# Editing a minibinder against a FeoA-like protein

The starting design is a 92-residue minibinder that rests two helices against its target, a ferrous iron transporter FeoA-like domain-containing protein from Bacillota.

Target sequence: MPLSMCQIGSTVILKDFMLSPELINRLYCLGMIKGAFIKVISVEYNGPMTIELLGSKIALGYDIISNIQVVTSKYHS

Starting design: SEREEEVAELKELIKDMLALFKQALKDLKVLKKELAEKTEAGASQREIDEAAARVRGKKQQIRIQPKFIGERGEEAKVKEEALKKVKKIFAQ

Co-folded model of the target and the binder:
Amino acid sequence: MPLSMCQIGSTVILKDFMLSPELINRLYCLGMIKGAFIKVISVEYNGPMTIELLGSKIALGYDIISNIQVVTSKYHS
Amino acid sequence: SEREEEVAELKELIKDMLALFKQALKDLKVLKKELAEKTEAGASQREIDEAAARVRGKKQQIRIQPKFIGERGEEAKVKEEALKKVKKIFAQ
């Protein structure tokens, strides 16, 4: 599912990008690579999202988060 | 079951991450050579900066990928162990 559809407080796993190689490379510099745990900190409806990754907060625009595929955890607690 | 599907999905993700890591090691060698060639040839600052950015991103991917492979691997191991316990209970 796209990262843009994740709820505040959820933790998801980065699966894939549907972005240009140049933009993907910039996300690599931030540590956004396949298998990363992403915690959703804040979100504006159909707007930007703030995530936590590797202990840091990153603000991402809608065009980026709508083109990142994630795996949701079905494991509770 | 859903738990079996979750374990299978994690294992497939781990396989993909391993393949990406191996490819990233090969890609880094090529990207470093490209940066060196552009620098020696006196390419524009823009071309050099772009080549350097590709090297930096690849290095970061290589640095971090093993950590995430390990974390997802441990997660899959824990879920697999839990699945075995559930199967054992239902068998008797």

On binder helix 1, Glu6 and Glu9 lie against target Lys74 and Val71, respectively, while Leu13, Asp16, Met17 and Leu20 gather around target Lys34. Helix 2 runs from Ala53, beside target Asn25, to Lys79, beside target Tyr75. Along the way it crosses the target's Tyr28 and Cys29, the stretch from Ile33 to Phe37, and Leu54.

All structures and outcomes here are computed predictions, untested by experiment.

## L20D

Is L20D an edit you would regret ordering?

Prediction: No, modelled binding improves greatly over the starting design. Leu20, on binder helix 1, only rests against target Lys34. Aspartate keeps that contact and adds a salt bridge, while binder Asp16 loses its own bridge to that lysine and binder Lys67 eases off target Leu54. Position 20 may be the better place for the negative charge. L20D is carried forward.

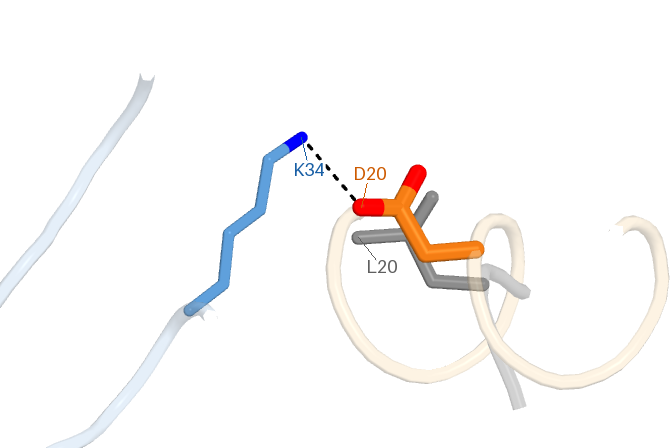
L20D beside target Lys34, with the old side chain in gray, the new one in orange and target residues in blue. Each close-up shows one of several predicted models, with close polar atoms joined by dashes; the text counts only contacts that most of the models share.

## D20Q

If you try D20Q in the binder, what do you anticipate?

Prediction: A decline in computed binding. Glutamine still lies against target Lys34 but, being neutral, cannot keep the salt bridge. This suggests that polarity is no substitute for charge here. The binder keeps Asp20.

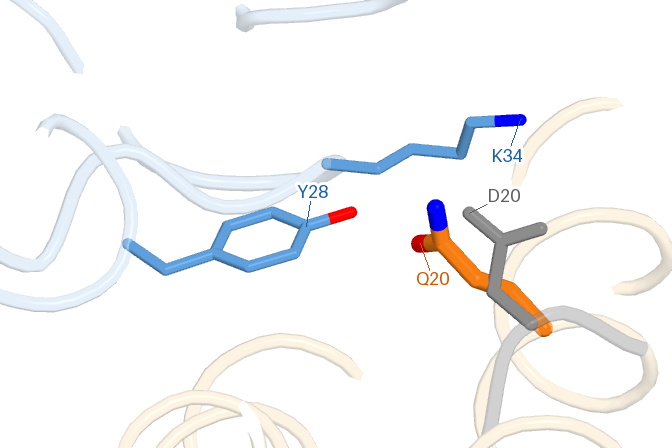
D20Q with target Tyr28 and Lys34.

## G57R

True or false: the G57R variant binds less tightly than the best design so far.

Prediction: True, it is expected to bind far less tightly. Gly57, on binder helix 2, grazes target Asn25, Tyr28 and Cys29. Arginine presses against the cysteine, but binder Ala53 and Gln65 lose their hydrogen bonds to the target, and binder Gln60 leaves target Tyr28. A long side chain probably wedges the surfaces apart. The edit is dropped.

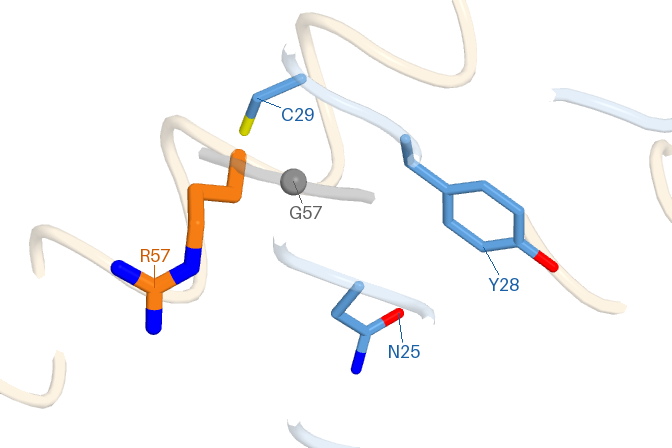
G57R with target Asn25, Tyr28 and Cys29.

## Q60N/E75I

Does Q60N/E75I improve the binder's affinity?

Prediction: No, predicted affinity drops sharply. On binder helix 2, Gln60 lies against target Tyr28 and Cys29, whereas the shorter asparagine hydrogen-bonds to their backbone. Isoleucine at 75 keeps the glutamate's contact with target Phe37 and adds Tyr75. Lost packing at 60 may outweigh these gains, but neither edit is tested alone. Neither is kept.

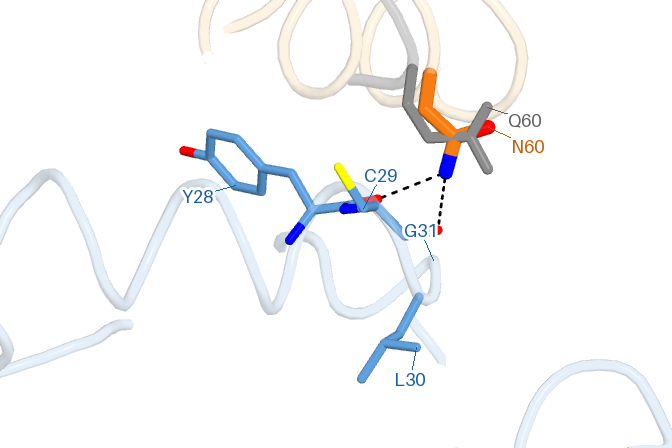
Q60N with target Tyr28, Cys29, Leu30 and Gly31.

## Q60W/Q65Y

Would the Q60W/Q65Y variant be preferred over the best design so far?

Prediction: No, the existing design is modelled to bind far better. Before the edits, binder Gln60 meets target Tyr28 and Cys29, and binder Gln65 hydrogen-bonds to the backbone of target Lys34. The variant cannot be placed reliably on the target, so crowding by the large rings is only a guess. Both glutamines stay.

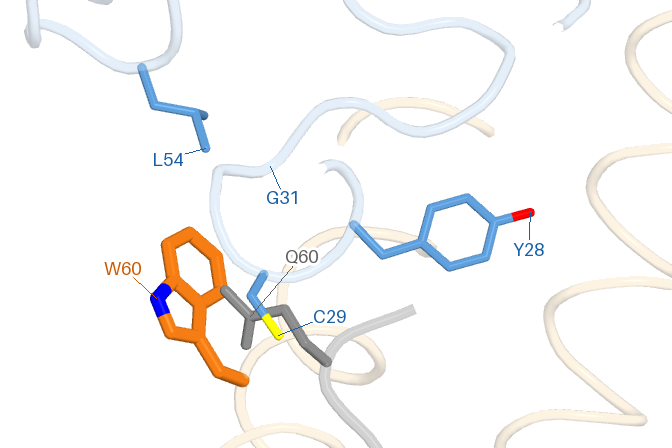
Q60W with target Tyr28, Cys29, Gly31 and Leu54.

## K67W

By your best estimate, does K67W strengthen, weaken or preserve binding?

Prediction: It weakens binding, by this estimate. Lys67, on binder helix 2, only brushes target Leu54, and tryptophan does no more despite its broad hydrophobic ring. The contacts do not explain the decline. The lysine remains.

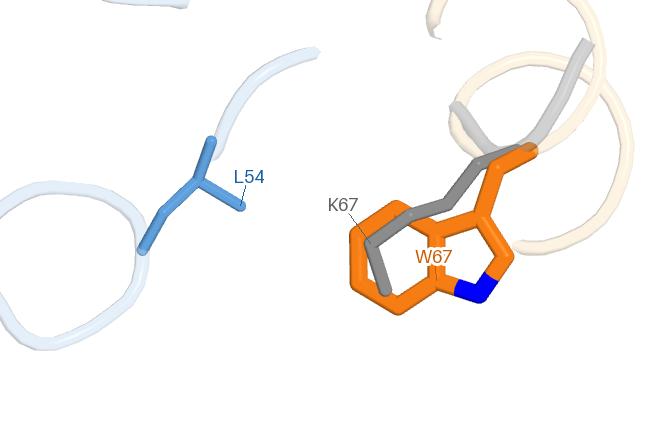
K67W beside target Leu54.

## R56H/R72K

Would you regret ordering R56H/R72K?

Prediction: Probably, as computed binding gets much worse. On binder helix 2, Arg56 merely skims target Cys29, but Arg72 lies across target Ile13, Gly35 and Phe37 and hydrogen-bonds to the glycine's backbone. Lysine lacks arginine's flat guanidinium group, which may matter here, although the variant's placement is uncertain and either edit could be responsible. Both arginines stay.

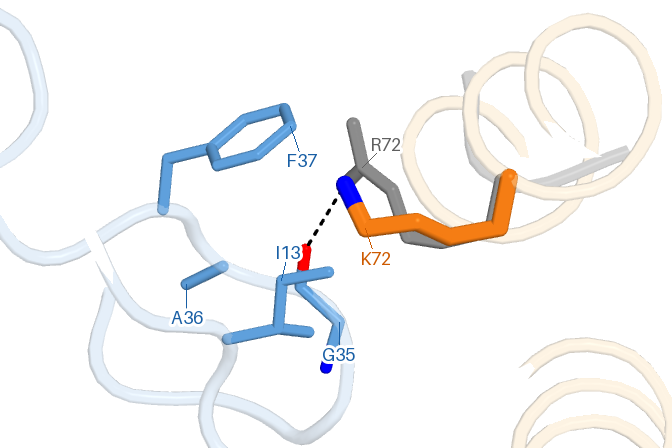
R72K with target Ile13, Gly35, Ala36 and Phe37.

## E2D

What outcome for binding would you anticipate from E2D?

Prediction: Essentially no change in modelled binding. Glu2, at the start of binder helix 1, forms a salt bridge with target Lys74, which the shorter aspartate hardly reaches. That bridge seems to contribute little, as is common for charge pairs exposed to water. The edit is not adopted.

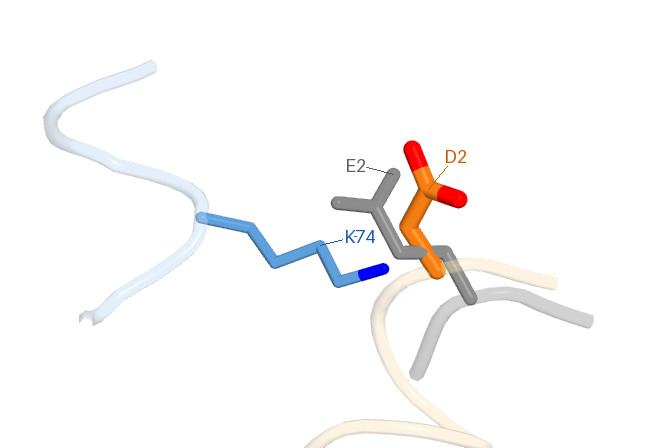
E2D beside target Lys74.

## E6Q

True or false: the E6Q variant binds less tightly than the best design so far.

Prediction: False, predicted binding is roughly equal. In the best design so far, Glu6 on binder helix 1 only grazes target Lys74. Glutamine is similarly loose beside target Ser73, Lys74 and Tyr75, so the charge appears unimportant. The design stays as it is.

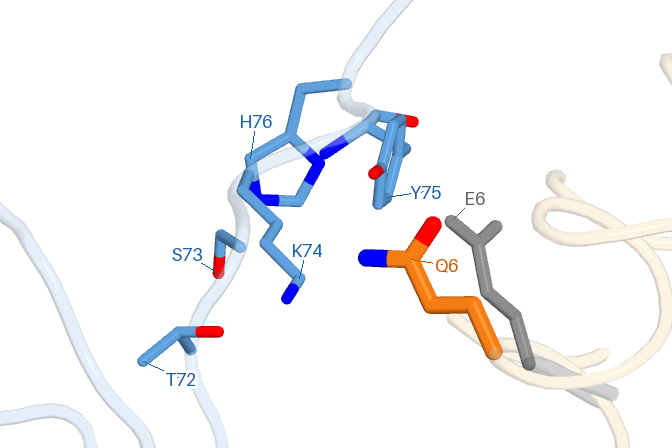
E6Q with the target stretch from Thr72 to His76.

## L13V/D20W

Can you tell whether L13V/D20W improves affinity?

Prediction: It does not, and computed affinity falls steeply. On binder helix 1, Leu13 rests on target Lys15 and Asp20 pairs with target Lys34. Valine is shorter and tryptophan cannot form a salt bridge, so both could contribute, but the variant yields no dependable arrangement to inspect. The pair is discarded.

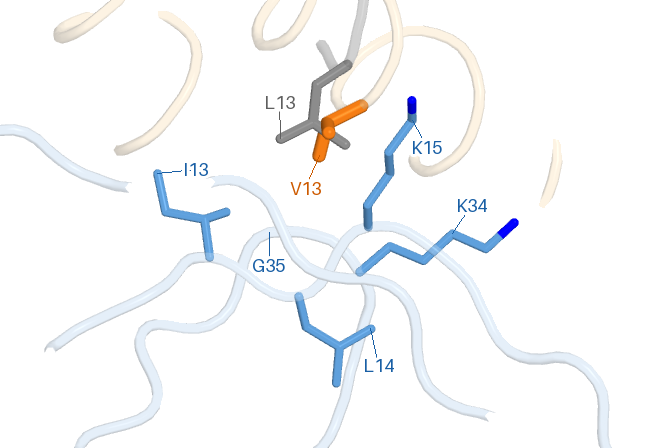
L13V with target Ile13, Leu14, Lys15, Lys34 and Gly35.

## E6F

Would the E6F variant be preferred for engaging the target?

Prediction: Yes, it is expected to bind better than the best design so far. Where binder Glu6 hardly reaches target Lys74, phenylalanine settles against target Ile13, Val71 and Ser73, plausibly covering nonpolar surface. Binder Arg3 also gains contact with target Tyr75, and binder Glu9 forms a salt bridge with target Lys15. E6F is carried forward with L20D.

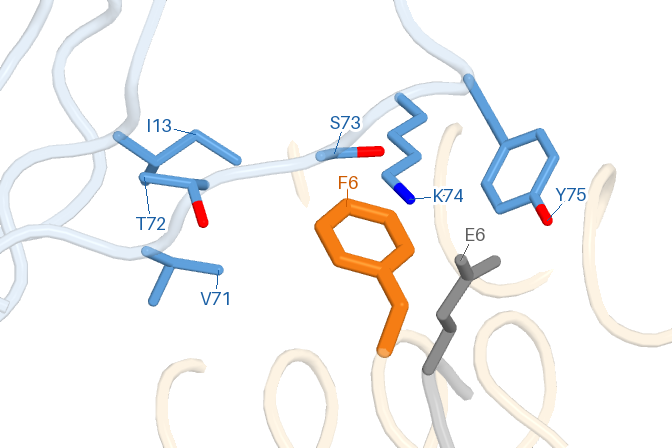
E6F with target Ile13 and the stretch from Val71 to Tyr75.

## G57L

Would you estimate that G57L strengthens, weakens or preserves binding?

Prediction: It greatly weakens modelled binding. Binder Gly57 sits lightly against target Asn25, Tyr28 and Cys29, while leucine brushes only the cysteine. As with arginine, binder Ala53 and Gln60 lose their links to target Asn25 and Tyr28, respectively. Binder Glu2 also loses its salt bridge. Since charged and nonpolar replacements both fare badly, size is the likely problem. The glycine stays.

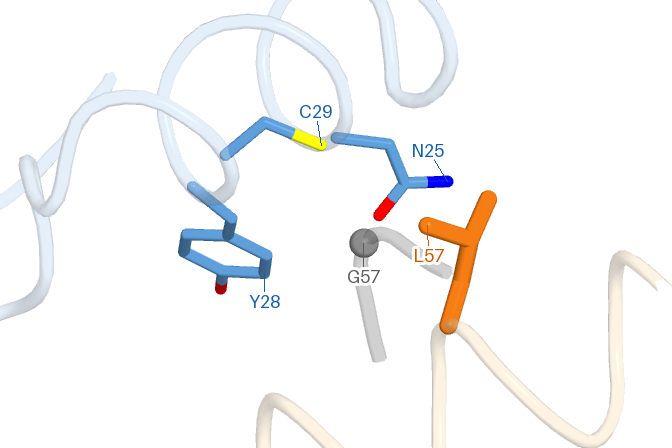
G57L with target Asn25, Tyr28 and Cys29.

## F68Y

As far as binding goes, is F68Y something you would regret ordering?

Prediction: Not really, as predicted binding is about the same. Phe68, on binder helix 2, covers target Ile33, Gly35, Ala36 and Leu54. Tyrosine keeps these contacts and adds a hydrogen bond to the backbone of target Gly31, while binder Gln65 slips off target Ile33. The shared ring seems to matter more than the hydroxyl. Phenylalanine is retained.

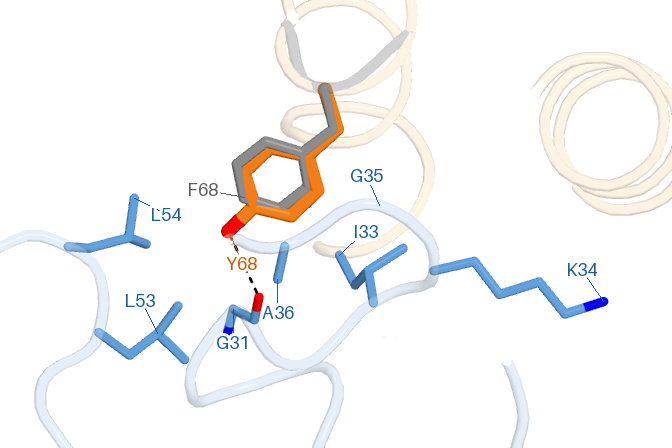
F68Y with target residues including Gly31, Ile33, Gly35, Ala36 and Leu54.

## R3Y

If you try R3Y, what do you expect for binding?

Prediction: Virtually no computed change. At this early position on binder helix 1, arginine and tyrosine both lean on target Tyr75. Binder Lys79 gains a hydrogen bond to that residue's backbone, without evident benefit. The edit is left out.

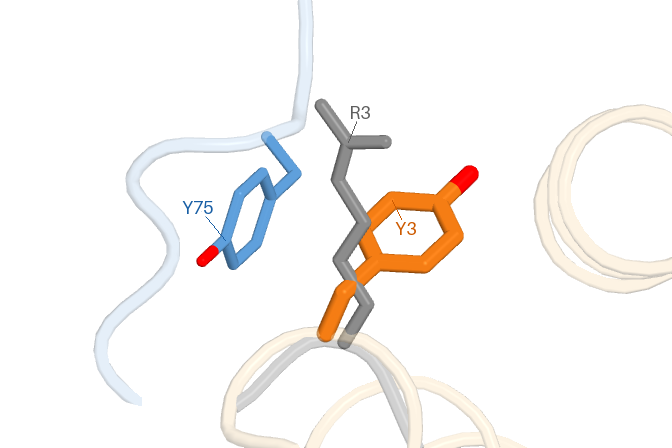
R3Y beside target Tyr75.

## G57R/Q60R

True or false: the G57R/Q60R variant binds less tightly than the best design so far.

Prediction: True, modelled binding is far weaker. Replacing glycine's light touch, binder Arg57 presses on target Asn25, Arg26 and Cys29, bringing positive charges together. Binder Arg60 keeps contact with target Cys29 and hydrogen-bonds to its backbone, but gives up target Tyr28. Binder Ala53 again loses its hydrogen bond. G57R is very costly alone, so the part played by Q60R is unclear. Neither is kept.

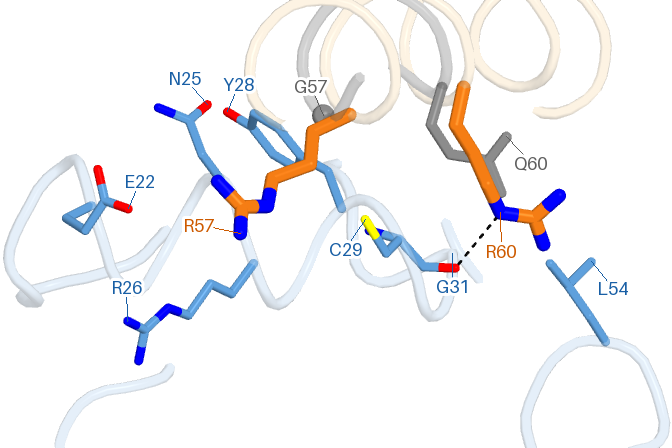
G57R/Q60R with target residues including Asn25, Arg26, Tyr28 and Cys29.

## F68D

Does F68D improve affinity for the target?

Prediction: No, predicted affinity drops a long way. Binder Phe68 spans target Ile33, Gly35, Ala36 and Leu54, but aspartate holds only the glycine, which binder Arg72 stops packing against. A new contact between binder Phe6 and target Thr72 does not compensate. A small, charged group probably suits this nonpolar patch poorly. The edit is rejected.

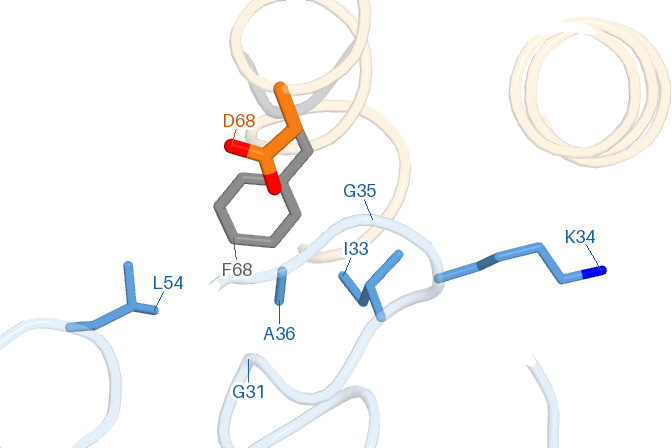
F68D with target residues including Ile33, Gly35, Ala36 and Leu54.

## A53N/I64L

Would the A53N/I64L variant be preferred over the best design so far?

Prediction: Yes, it is computed to bind better. On binder helix 2, Asn53 keeps alanine's backbone hydrogen bond to target Asn25. Binder Ile64 rests only on target Ile33, whereas leucine also reaches target Gly31 and Leu54. Broader packing is a plausible cause, though no variant separates the edits. Both are carried forward with E6F and L20D.

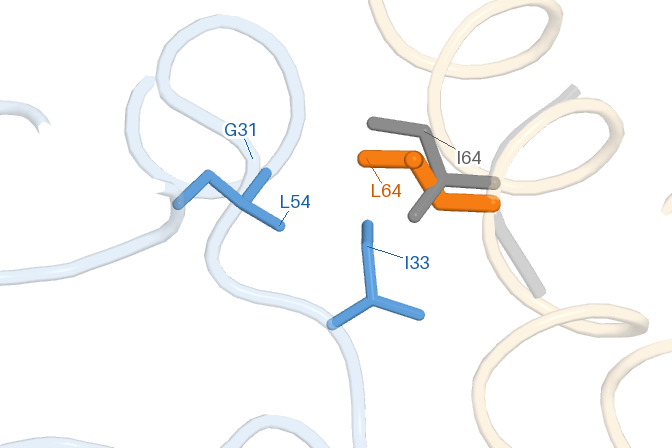
I64L with target Gly31, Ile33 and Leu54.

## R3K/F6L

What is your best estimate: does R3K/F6L strengthen, weaken or preserve binding?

Prediction: It preserves binding, by this estimate. Binder Arg3 now only skims target Tyr75, and lysine finds no lasting contact. Leucine at binder position 6 trades phenylalanine's contacts with target Ile13, Val71 and Ser73 for target Tyr75. The position may accept hydrophobic side chains in more than one arrangement. The pair is not adopted.

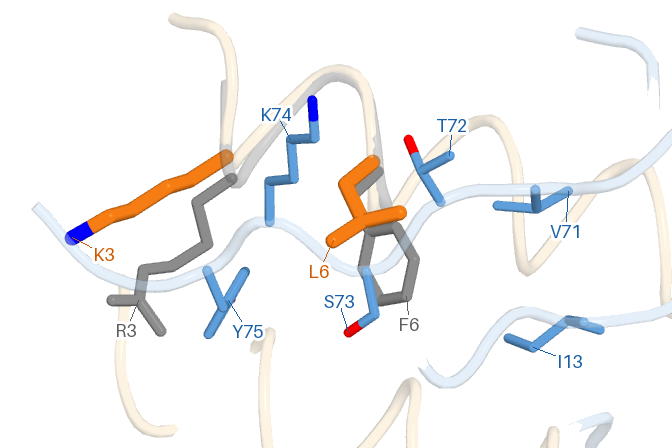
R3K/F6L with target Ile13 and the stretch from Val71 to Tyr75.

## M17Y/F68M

Is M17Y/F68M a variant you would regret ordering?

Prediction: Probably, since expected binding is much worse. On binder helix 1, Tyr17 keeps methionine's contacts with target Lys34 and Gly35 and hydrogen-bonds to the backbone of target Leu14. Binder Met68 holds target Ile33, Gly35 and Ala36 but loses Leu54.

Binder Phe6 gains target Tyr75, yet binder Asp20 stops packing against target Lys34 and binder Gln61 loses its hydrogen bond to target Tyr28. Either the missing ring at 68 or the added bulk at 17 could be responsible. Both edits are dropped.

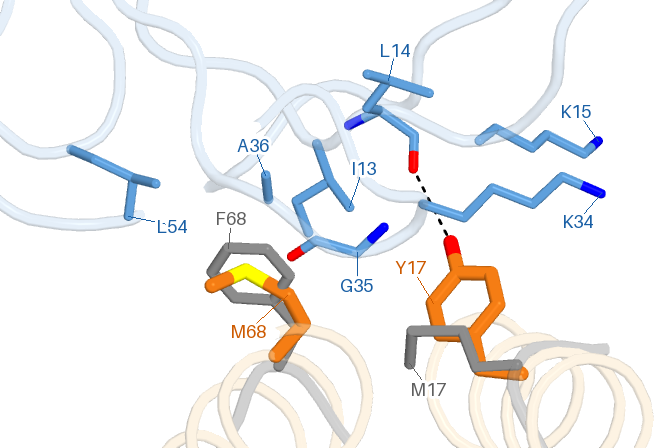
M17Y/F68M with target residues including Leu14, Lys34, Gly35, Ala36 and Leu54.

## The final design: E6F/L20D/A53N/I64L

The best design overall carries E6F/L20D/A53N/I64L. It is predicted to bind far better than the starting design, and its interface is modelled with confidence.

Final sequence: SEREEFVAELKELIKDMLADFKQALKDLKVLKKELAEKTEAGASQREIDEAANRVRGKKQQIRLQPKFIGERGEEAKVKEEALKKVKKIFAQ

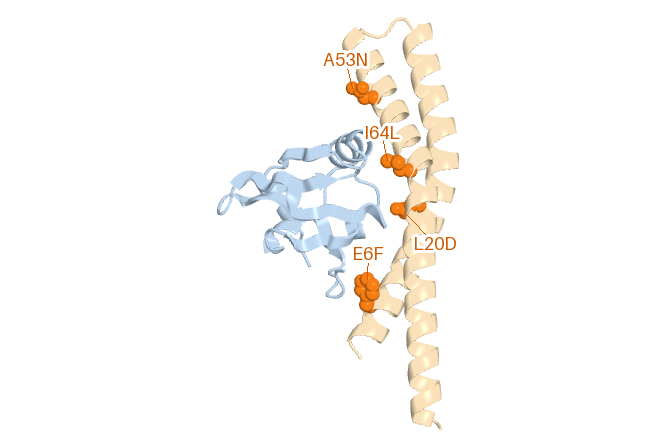
The final complex, with the target in pale blue, the binder in pale orange and side chains that differ from the start as orange spheres.

## What this target wants from a binder

On binder helix 1, the predictions favor aspartate at 20, facing target Lys34, and a hydrophobic residue at 6, where phenylalanine meets target Ile13 and Val71. Between them, binder Glu9 and Leu13 engage target Lys15, and binder Met17 lies on target Lys34 and Gly35. Binder positions 2 and 3 tolerate the replacements tried.

On helix 2, they favor glycine at 57 and an aromatic ring, phenylalanine or tyrosine, at 68 over target Ile33 and Leu54. Binder Leu64 shares that patch and is favored together with Asn53. Binder Gln60, Gln65 and Arg72 supply packing or hydrogen bonds and look worth keeping, although the evidence comes only from paired edits.

The predictions argue against bulk at binder position 57, losing the charge at 20, aspartate at 68 and tryptophan at 67. They also give little reason to chase extra hydrogen bonds, especially at the expense of existing packing.